Student: The target is the CRISPR system Cms protein Csm2, from Thermococcaceae.

Its sequence is: MSLDPFVIRDEVNSKHIDVNKYRRETEEIARSAEKFHEWEPYRLLENAMKVAAFLKVTGLKTNQVRRVLEMARDIELKIRVGRAENITLDVTRMRFLLAYTVGRAGRRERSSIEAFYRVLDPMLKQMSEDEDFARRYFGKFFDFLQAVVAYHRFFGGEEK

The starting minibinder is: SLEEEVKKILKTSKTASEVYKRALEYAKKNGINLVKAVYMAFILYRLNEKFGKNIFDGFEKYQ

Computed backbone of the complex, before any changes:
């Protein structure tokens, strides 16, 4: 594994943070996110690490990242226990809720949560349009969110 | 198990970065979800940072 979260933690808490590096990396991930189903496990972690680093340096708080994870949790649980009846509808609702969250964001958080949205929405779009794809890959999407939360907290994301 | 192996890794590693890397390698070799390995390594790192070497005497409580 090439990226070391301990090195990144030092970088994102330093006095001379290169925010534009992390912005560009997040934008690259957003452009490839429609192919997230093809990401190898280490690539998924690396992408989560880069996104989490950008969210940390732009000031998105831990509870805000967790709120996004919680939007997905009911869907993931239904799929895991075999009770998911209309995943595309549930995902469509999550897409609207996430877009609404971006639209309501305060000035300080808007660019950060919007960048997060630009990564997540291509993944959700595919799952909103194809029930079998959603059933197969929502777990991987949820894994990505969990990794973002883990790295963001590790990087020193504020609780509130 | 992942938890048992990460406890061994923590005892035989010099740095938290080494614990993280070895936990991921173990998870990959054994078909364990890599995100679980990240969470386990970060939980143990935080406990070790906070409480030092003796965290394993009480770690079973969280299993």
């Amino acid at each position: 594994m090439s990226l070391d979260p301990f090195v990144i933690r030092d970088e994102v808490n330093s006095k001379h943070i290169d925010v534009n590096k992390y912005r560009r990396e997040t934008e690259e991930i957003a452009r490839s996110a429609e192919k997230f189903h093809e990401w190898e496990p280490y690539r998924l972690l690396e992408n989560a690490m880069k996104v989490a680093a950008f969210l940390k340096v732009t000031g998105l708080k831990t509870n805000q990242v967790r709120r996004v994870l919680e939007m997905a949790r009911d869907i993931e649980l239904k799929i895991r226990v075999g009770r998911a009846e209309n995943i595309t509808l549930d995902v469509t609702r999550m897409r609207f809720l996430l877009a609404y969250t971006v639209g309501r964001a305060g000035r300080r958080e808007r660019s950060s949560i919007e960048a997060f949205y630009r990564v997540l929405d291509p993944m959700l779009k595919q799952m909103s349009e194809d029930e079998d794809f959603a059933r197969r890959y929502f777990g991987k999407f949820f894994d990505f969110l969990q990794a973002v939360v883990a790295y963001h907290r590790f990087f020193g994301g504020e609780e509130k | 198990s992942l938890e048992e192996e990460v406890k061994k890794i923590l005892k035989t590693s010099k740095t938290a970065s080494e614990v993280y890397k070895r936990a991921l390698e173990y998870a990959k070799k054994n078909g364990i979800n890599l995100v679980k390995a990240v969470y386990m390594a970060f939980i143990l790192y935080r406990l070790n940072e906070k409480f030092g070497k003796n965290i394993f005497d009480g770690f079973e409580k969280y299993q």

Tutor: All the structures and binding effects here are computational predictions, with no experimental measurement behind them.

Student: What does threonine in place of Ala16, in the binder's second helix, do?

Tutor: It is predicted to diminish binding sharply. The alanine rests against the target's Phe6, whereas the mutant has no reliable placement on the target. Threonine has a hydroxyl and branches close to the backbone, which may suit neither the aromatic neighbor nor the helix. The starting design remains the parent, the one each mutant is built from and compared with.

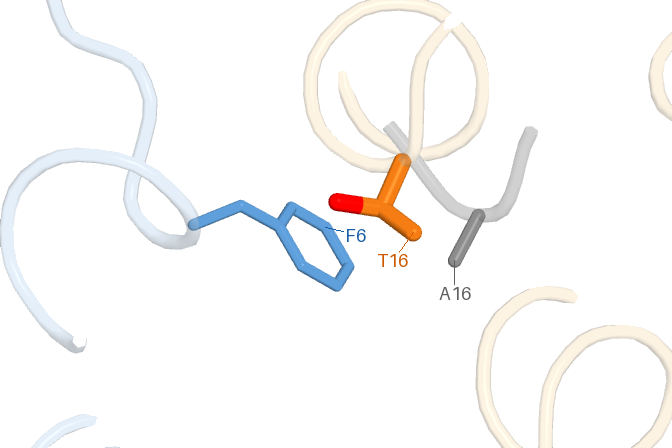
Threonine (orange) in place of the binder's Ala16 (gray), with the target's Phe6 in blue. Dashes in these pictures mark polar contacts in a single prediction; the text counts only contacts that most of the models share.

Student: And leucine in place of Phe42, in the binder's third helix?

Tutor: That mutation is predicted to diminish binding. Phenylalanine reaches the target's Pro5, Ala150, Tyr151 and Phe154, while leucine keeps only Tyr151 and Phe154. A salt bridge appears between binder Glu49 and target Arg9, but apparently cannot make up for the poorer coverage of this hydrophobic patch. Phenylalanine stays.

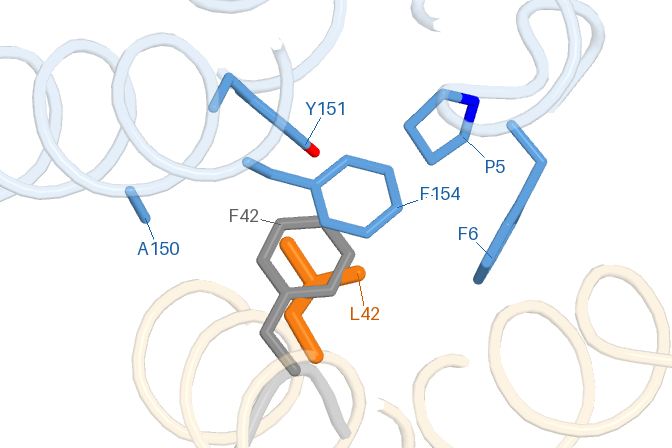
Leucine in place of Phe42, with the target's Pro5, Phe6, Ala150, Tyr151 and Phe154.

Student: What about phenylalanine in place of Asn33, in the loop before that helix?

Tutor: Predicted binding is greatly diminished. The parent's asparagine donates a hydrogen bond to the target's Asp143, and the mutant cannot be positioned with confidence. A phenyl ring has no such donor, so it would probably leave that carboxylate without its partner.

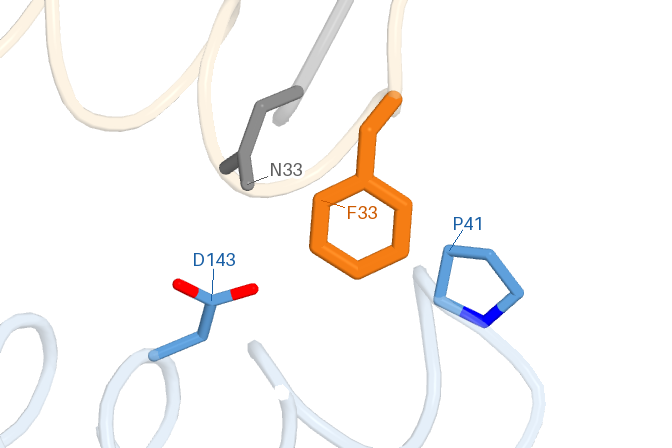
Phenylalanine in place of Asn33, with the target's Pro41 and Asp143.

Student: How does arginine in place of Leu34 fare?

Tutor: It is predicted to diminish binding by a wide margin. From the third helix, the leucine nestles against the target's Pro41, Tyr42 and Leu45. With arginine, no dependable complex emerges, plausibly because burying a charge against these largely nonpolar side chains is costly.

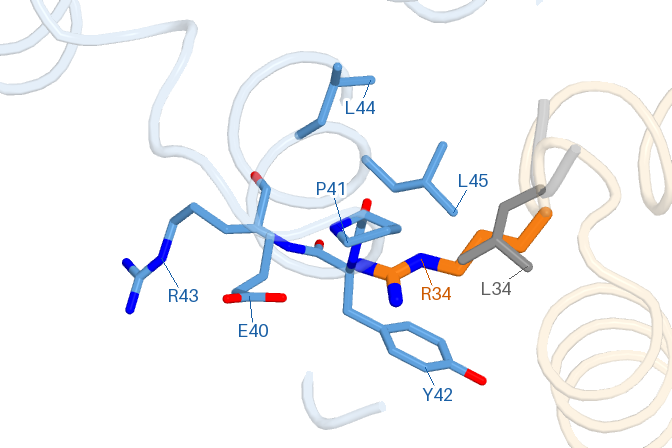
Arginine in place of Leu34, with the target's stretch from Glu40 to Leu45.

Student: Suppose threonine in place of Ala16 comes together with glutamine in place of Leu34.

Tutor: The pair is predicted to diminish binding severely. The binder's position becomes uncertain, so neither the contact with target Phe6 nor those with target Pro41, Tyr42 and Leu45 can be followed. Glutamine may be too polar here, but threonine alone already causes a large drop, so glutamine's share is unknown.

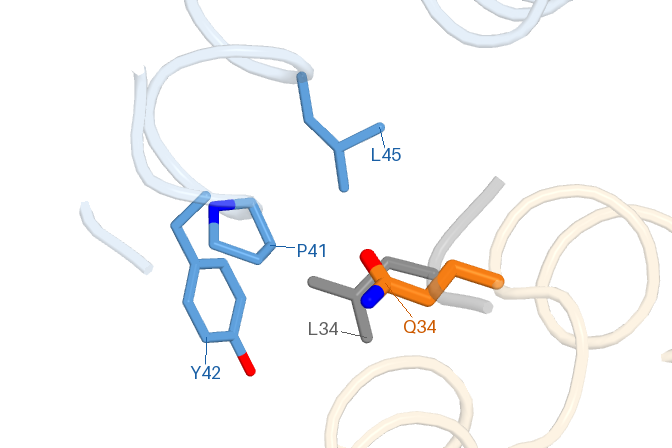
Glutamine in place of Leu34, with the target's Pro41, Tyr42 and Leu45.

Student: What happens with isoleucine in place of Asn33?

Tutor: Modelled binding is strongly diminished, and there is no trustworthy arrangement to inspect. Like phenylalanine, isoleucine cannot offer a side-chain hydrogen bond to the target's Asp143. That such different nonpolar shapes fare alike suggests that asparagine's polarity matters, though it may also help shape the loop.

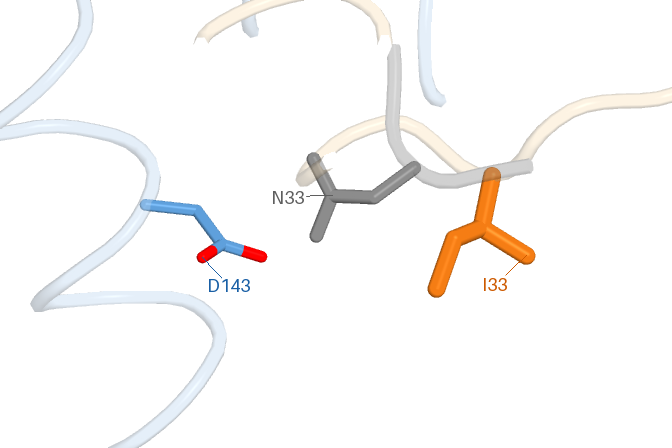
Isoleucine in place of Asn33, with the target's Asp143.

Student: And tryptophan in place of Tyr20, in the second helix?

Tutor: This is predicted to diminish binding steeply. The tyrosine lies among the target's Met1, Pro5, Phe6 and Tyr151, and hydrogen bonds to that Tyr151. The mutant finds no convincing fit, perhaps because tryptophan is bulkier and lacks the hydroxyl. The starting design is still the parent.

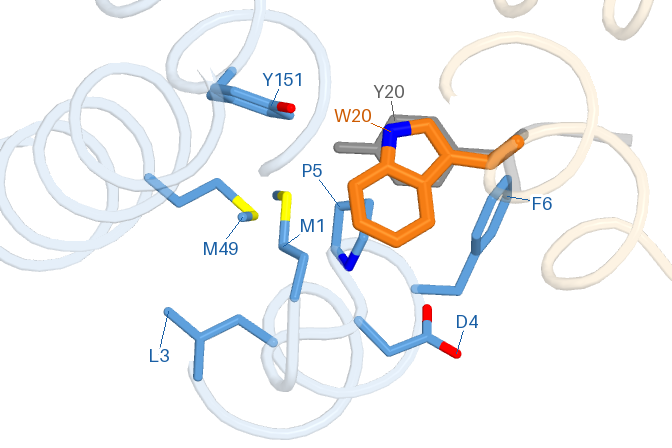
Tryptophan in place of Tyr20, with target residues including Met1, Pro5, Phe6 and Tyr151.

Student: What about histidine in place of Lys28, along with lysine in place of Arg46?

Tutor: Together they are predicted to boost binding, and this mutant becomes the parent. In the second helix, histidine leans on the target's Tyr42 as lysine did, and binder Leu24 gains a backbone hydrogen bond to that tyrosine. In the third helix, Arg46 sat near the target's similarly positive Arg153, while the new lysine makes no lasting contact. Ring packing, reduced repulsion or both could be responsible, since neither mutation is tried alone.

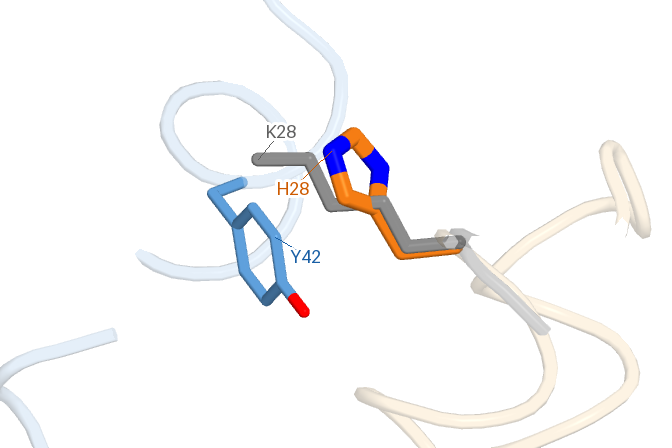
Histidine in place of Lys28, with the target's Tyr42.

Student: What does proline in place of Phe56 do, in the loop near the binder's C terminus?

Tutor: It is predicted to boost binding, so it is carried forward. Neither residue touches the target consistently. Elsewhere, binder Ser17 gains contact with target Phe6 as binder Tyr45 loses it, and Leu24's hydrogen bond disappears. These shifts give no clear explanation, though proline may help by restricting the loop's flexibility.

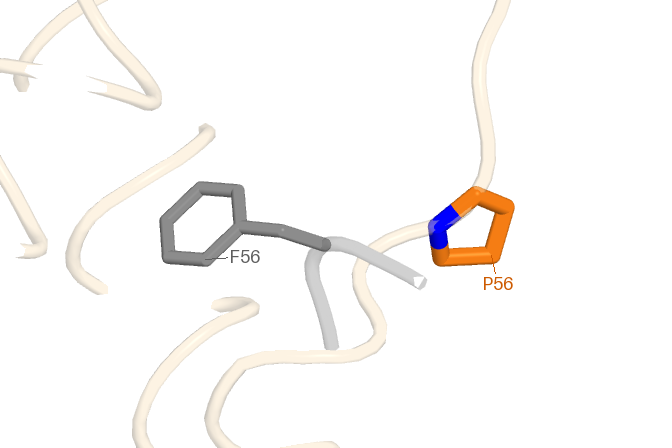
Proline in place of Phe56, with no target residue near enough to be drawn.

Student: How about leucine in place of Val35, in the third helix?

Tutor: Binding is predicted to diminish, so valine is retained. Both side chains meet the target's Asp143, Gln146 and Ala147. The binder regains the Leu24 hydrogen bond and the Tyr45 contact, but its Ser17 loses target Phe6, and its Tyr20 loses packing against target Phe6 and Tyr151. The longer leucine may nudge the binder enough to loosen the second helix's fit.

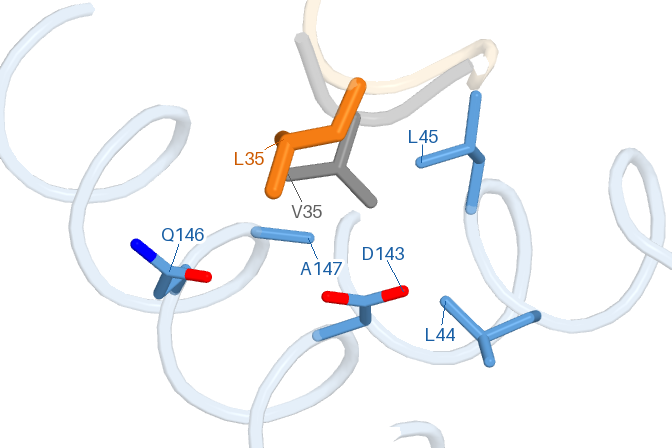
Leucine in place of Val35, with the target's Leu44, Leu45, Asp143, Gln146 and Ala147.

Student: And methionine in place of the binder's Tyr45, farther along that helix?

Tutor: Methionine is predicted to boost binding and joins the parent. By this stage the tyrosine has no persistent contact with the target, whereas methionine reaches the target's Phe6. Its flexible, nonpolar chain may settle against that ring more easily than a rigid tyrosine can.

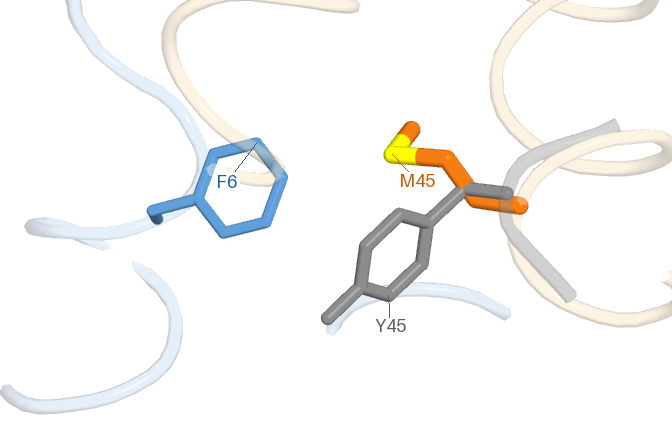
Methionine in place of Tyr45, with the target's Phe6.

Student: What comes of phenylalanine in place of Ala16?

Tutor: Predicted binding is essentially unchanged, and the parent keeps alanine. The new ring contacts the target's Phe6, as alanine does, but binder Tyr20 loses its own contact with Phe6. A large residue seems to be tolerated here, perhaps by trading one interaction for another.

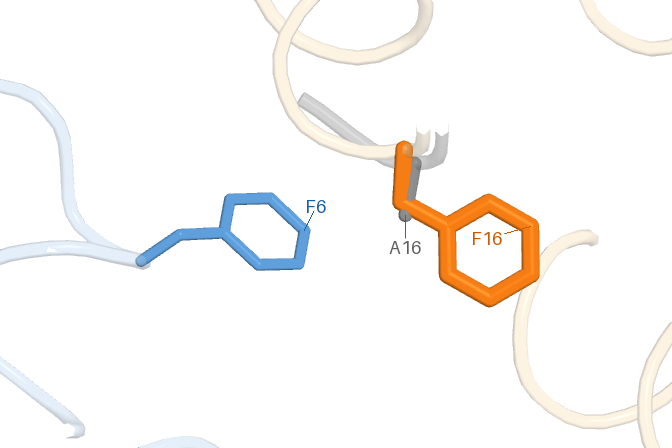
Phenylalanine in place of Ala16, with the target's Phe6.

Student: What about arginine in place of Lys61, in the C-terminal loop?

Tutor: The mutation is predicted to boost binding, making this the new parent. Lysine has no regular partner, while arginine lies near the target's Arg66 and Arg153, which by charge alone looks unfavorable. However, binder Asn54 and Asp57 gain backbone hydrogen bonds to target Arg9 and Arg153, respectively, and binder Pro56 now rests on target Phe154. The better-seated loop probably outweighs the repulsion, though why arginine encourages it is unclear.

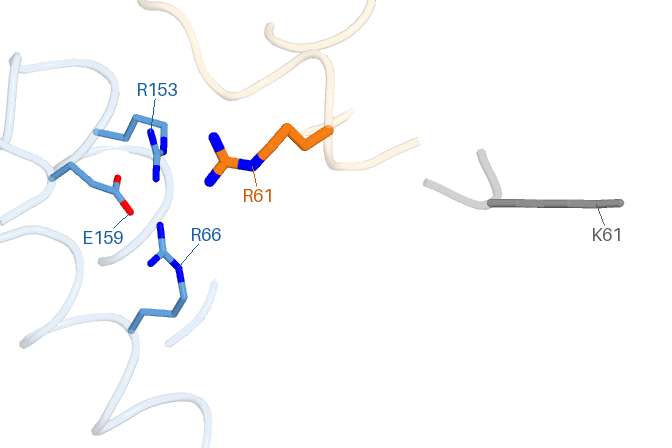
Arginine in place of Lys61, with the target's Arg66, Arg153 and Glu159.

Student: How does leucine in place of Ala16 compare with that parent?

Tutor: It diminishes predicted binding, so alanine stays. Leucine still touches the target's Phe6, but binder Tyr20 no longer does. Also lost are a salt bridge from binder Lys21 to target Asp4 and the bond from binder Asn54 to target Arg9. Since phenylalanine is tolerated, albeit in an earlier parent, shape seems a likelier cause than size alone.

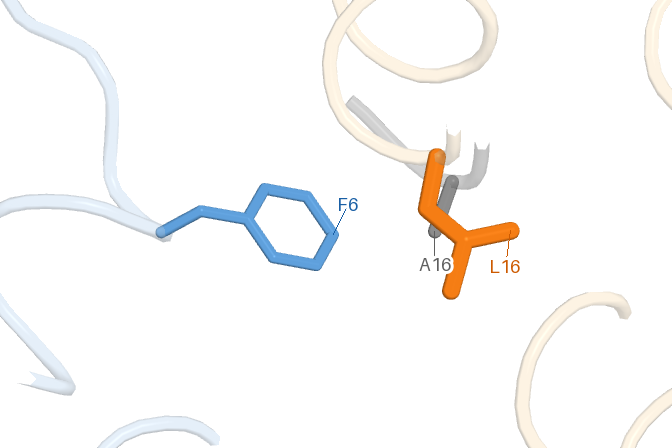
Leucine in place of Ala16, with the target's Phe6.

Student: And aspartate in place of Phe59, in the C-terminal loop?

Tutor: Aspartate is predicted to diminish binding and is not kept. The phenylalanine lies against the target's Ala150, Arg153 and Phe154. Aspartate holds on to none of them, despite a charge that complements arginine, and the contacts made by binder Asn54, Pro56 and Asp57 vanish too. The ring appears to anchor the loop.

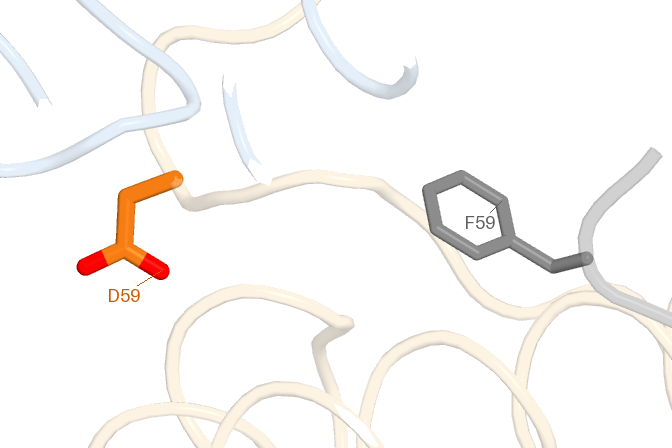
Aspartate in place of Phe59, with no target residue near enough to be drawn.

Student: What does methionine in place of His28 do?

Tutor: Computed binding is diminished, so histidine remains. Methionine also meets the target's Tyr42, yet binder Asn54, Pro56 and Asp57 lose their hold on target Arg9, Phe154 and Arg153. The local contact does not explain those losses in another part of the binder.

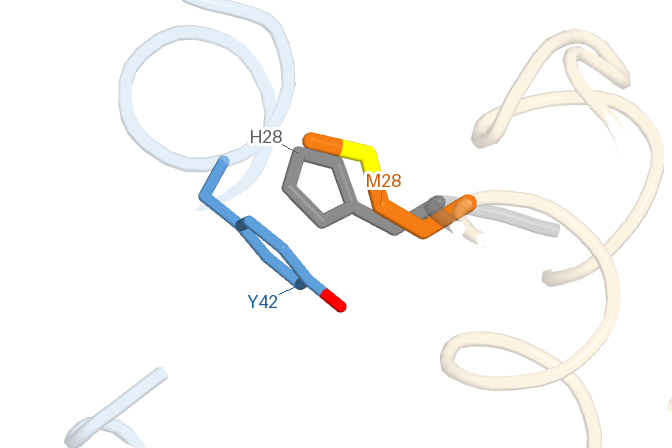
Methionine in place of His28, with the target's Tyr42.

Student: Which design ranks highest overall?

Tutor: It is the one with histidine in place of Lys28, methionine in place of Tyr45, lysine in place of Arg46, proline in place of Phe56 and arginine in place of Lys61. Together these are predicted to boost binding greatly over the start, with a confidently modelled interface.

Its sequence is: SLEEEVKKILKTSKTASEVYKRALEYAHKNGINLVKAVYMAFILMKLNEKFGKNIPDGFERYQ

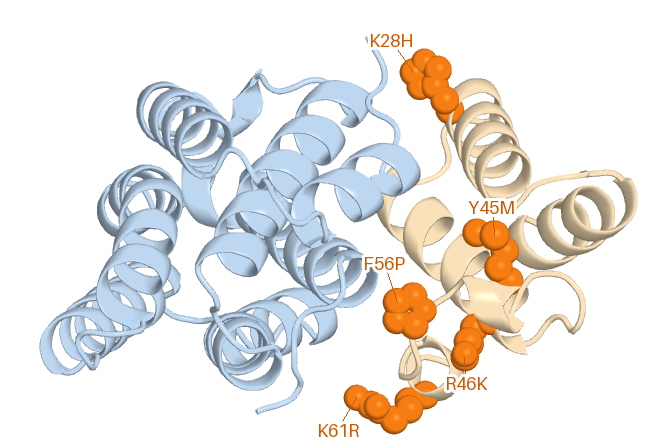
The whole final complex, with the target pale blue, the binder pale orange and the side chains that differ from the start as orange spheres.

Student: So what does this target want from a binder?

Tutor: The predictions favor a closely fitted hydrophobic core. The binder's Tyr20 covers target Pro5, Phe6 and Tyr151, its Leu34 covers target Pro41, Tyr42 and Leu45, and its Phe42 covers target Tyr151 and Phe154. Around these, they favor compact Ala16 and Val35, an Asn33 that can hydrogen bond to target Asp143, and His28 against target Tyr42.

They also favor a C-terminal loop seated by target Arg153 and Phe154, with rigid Pro56, aromatic Phe59 and Arg61. The binder's Met45 helps when introduced, although it has no steady contact in the final complex.

The changes to avoid in the binder are threonine or leucine at 16, tryptophan at 20, methionine at 28, bulky nonpolar residues at 33, arginine at 34, leucine at 35 or 42, and aspartate at 59. Even a mutation that keeps its own contacts can diminish predicted binding while contacts elsewhere slip, so each needs judging across the whole interface.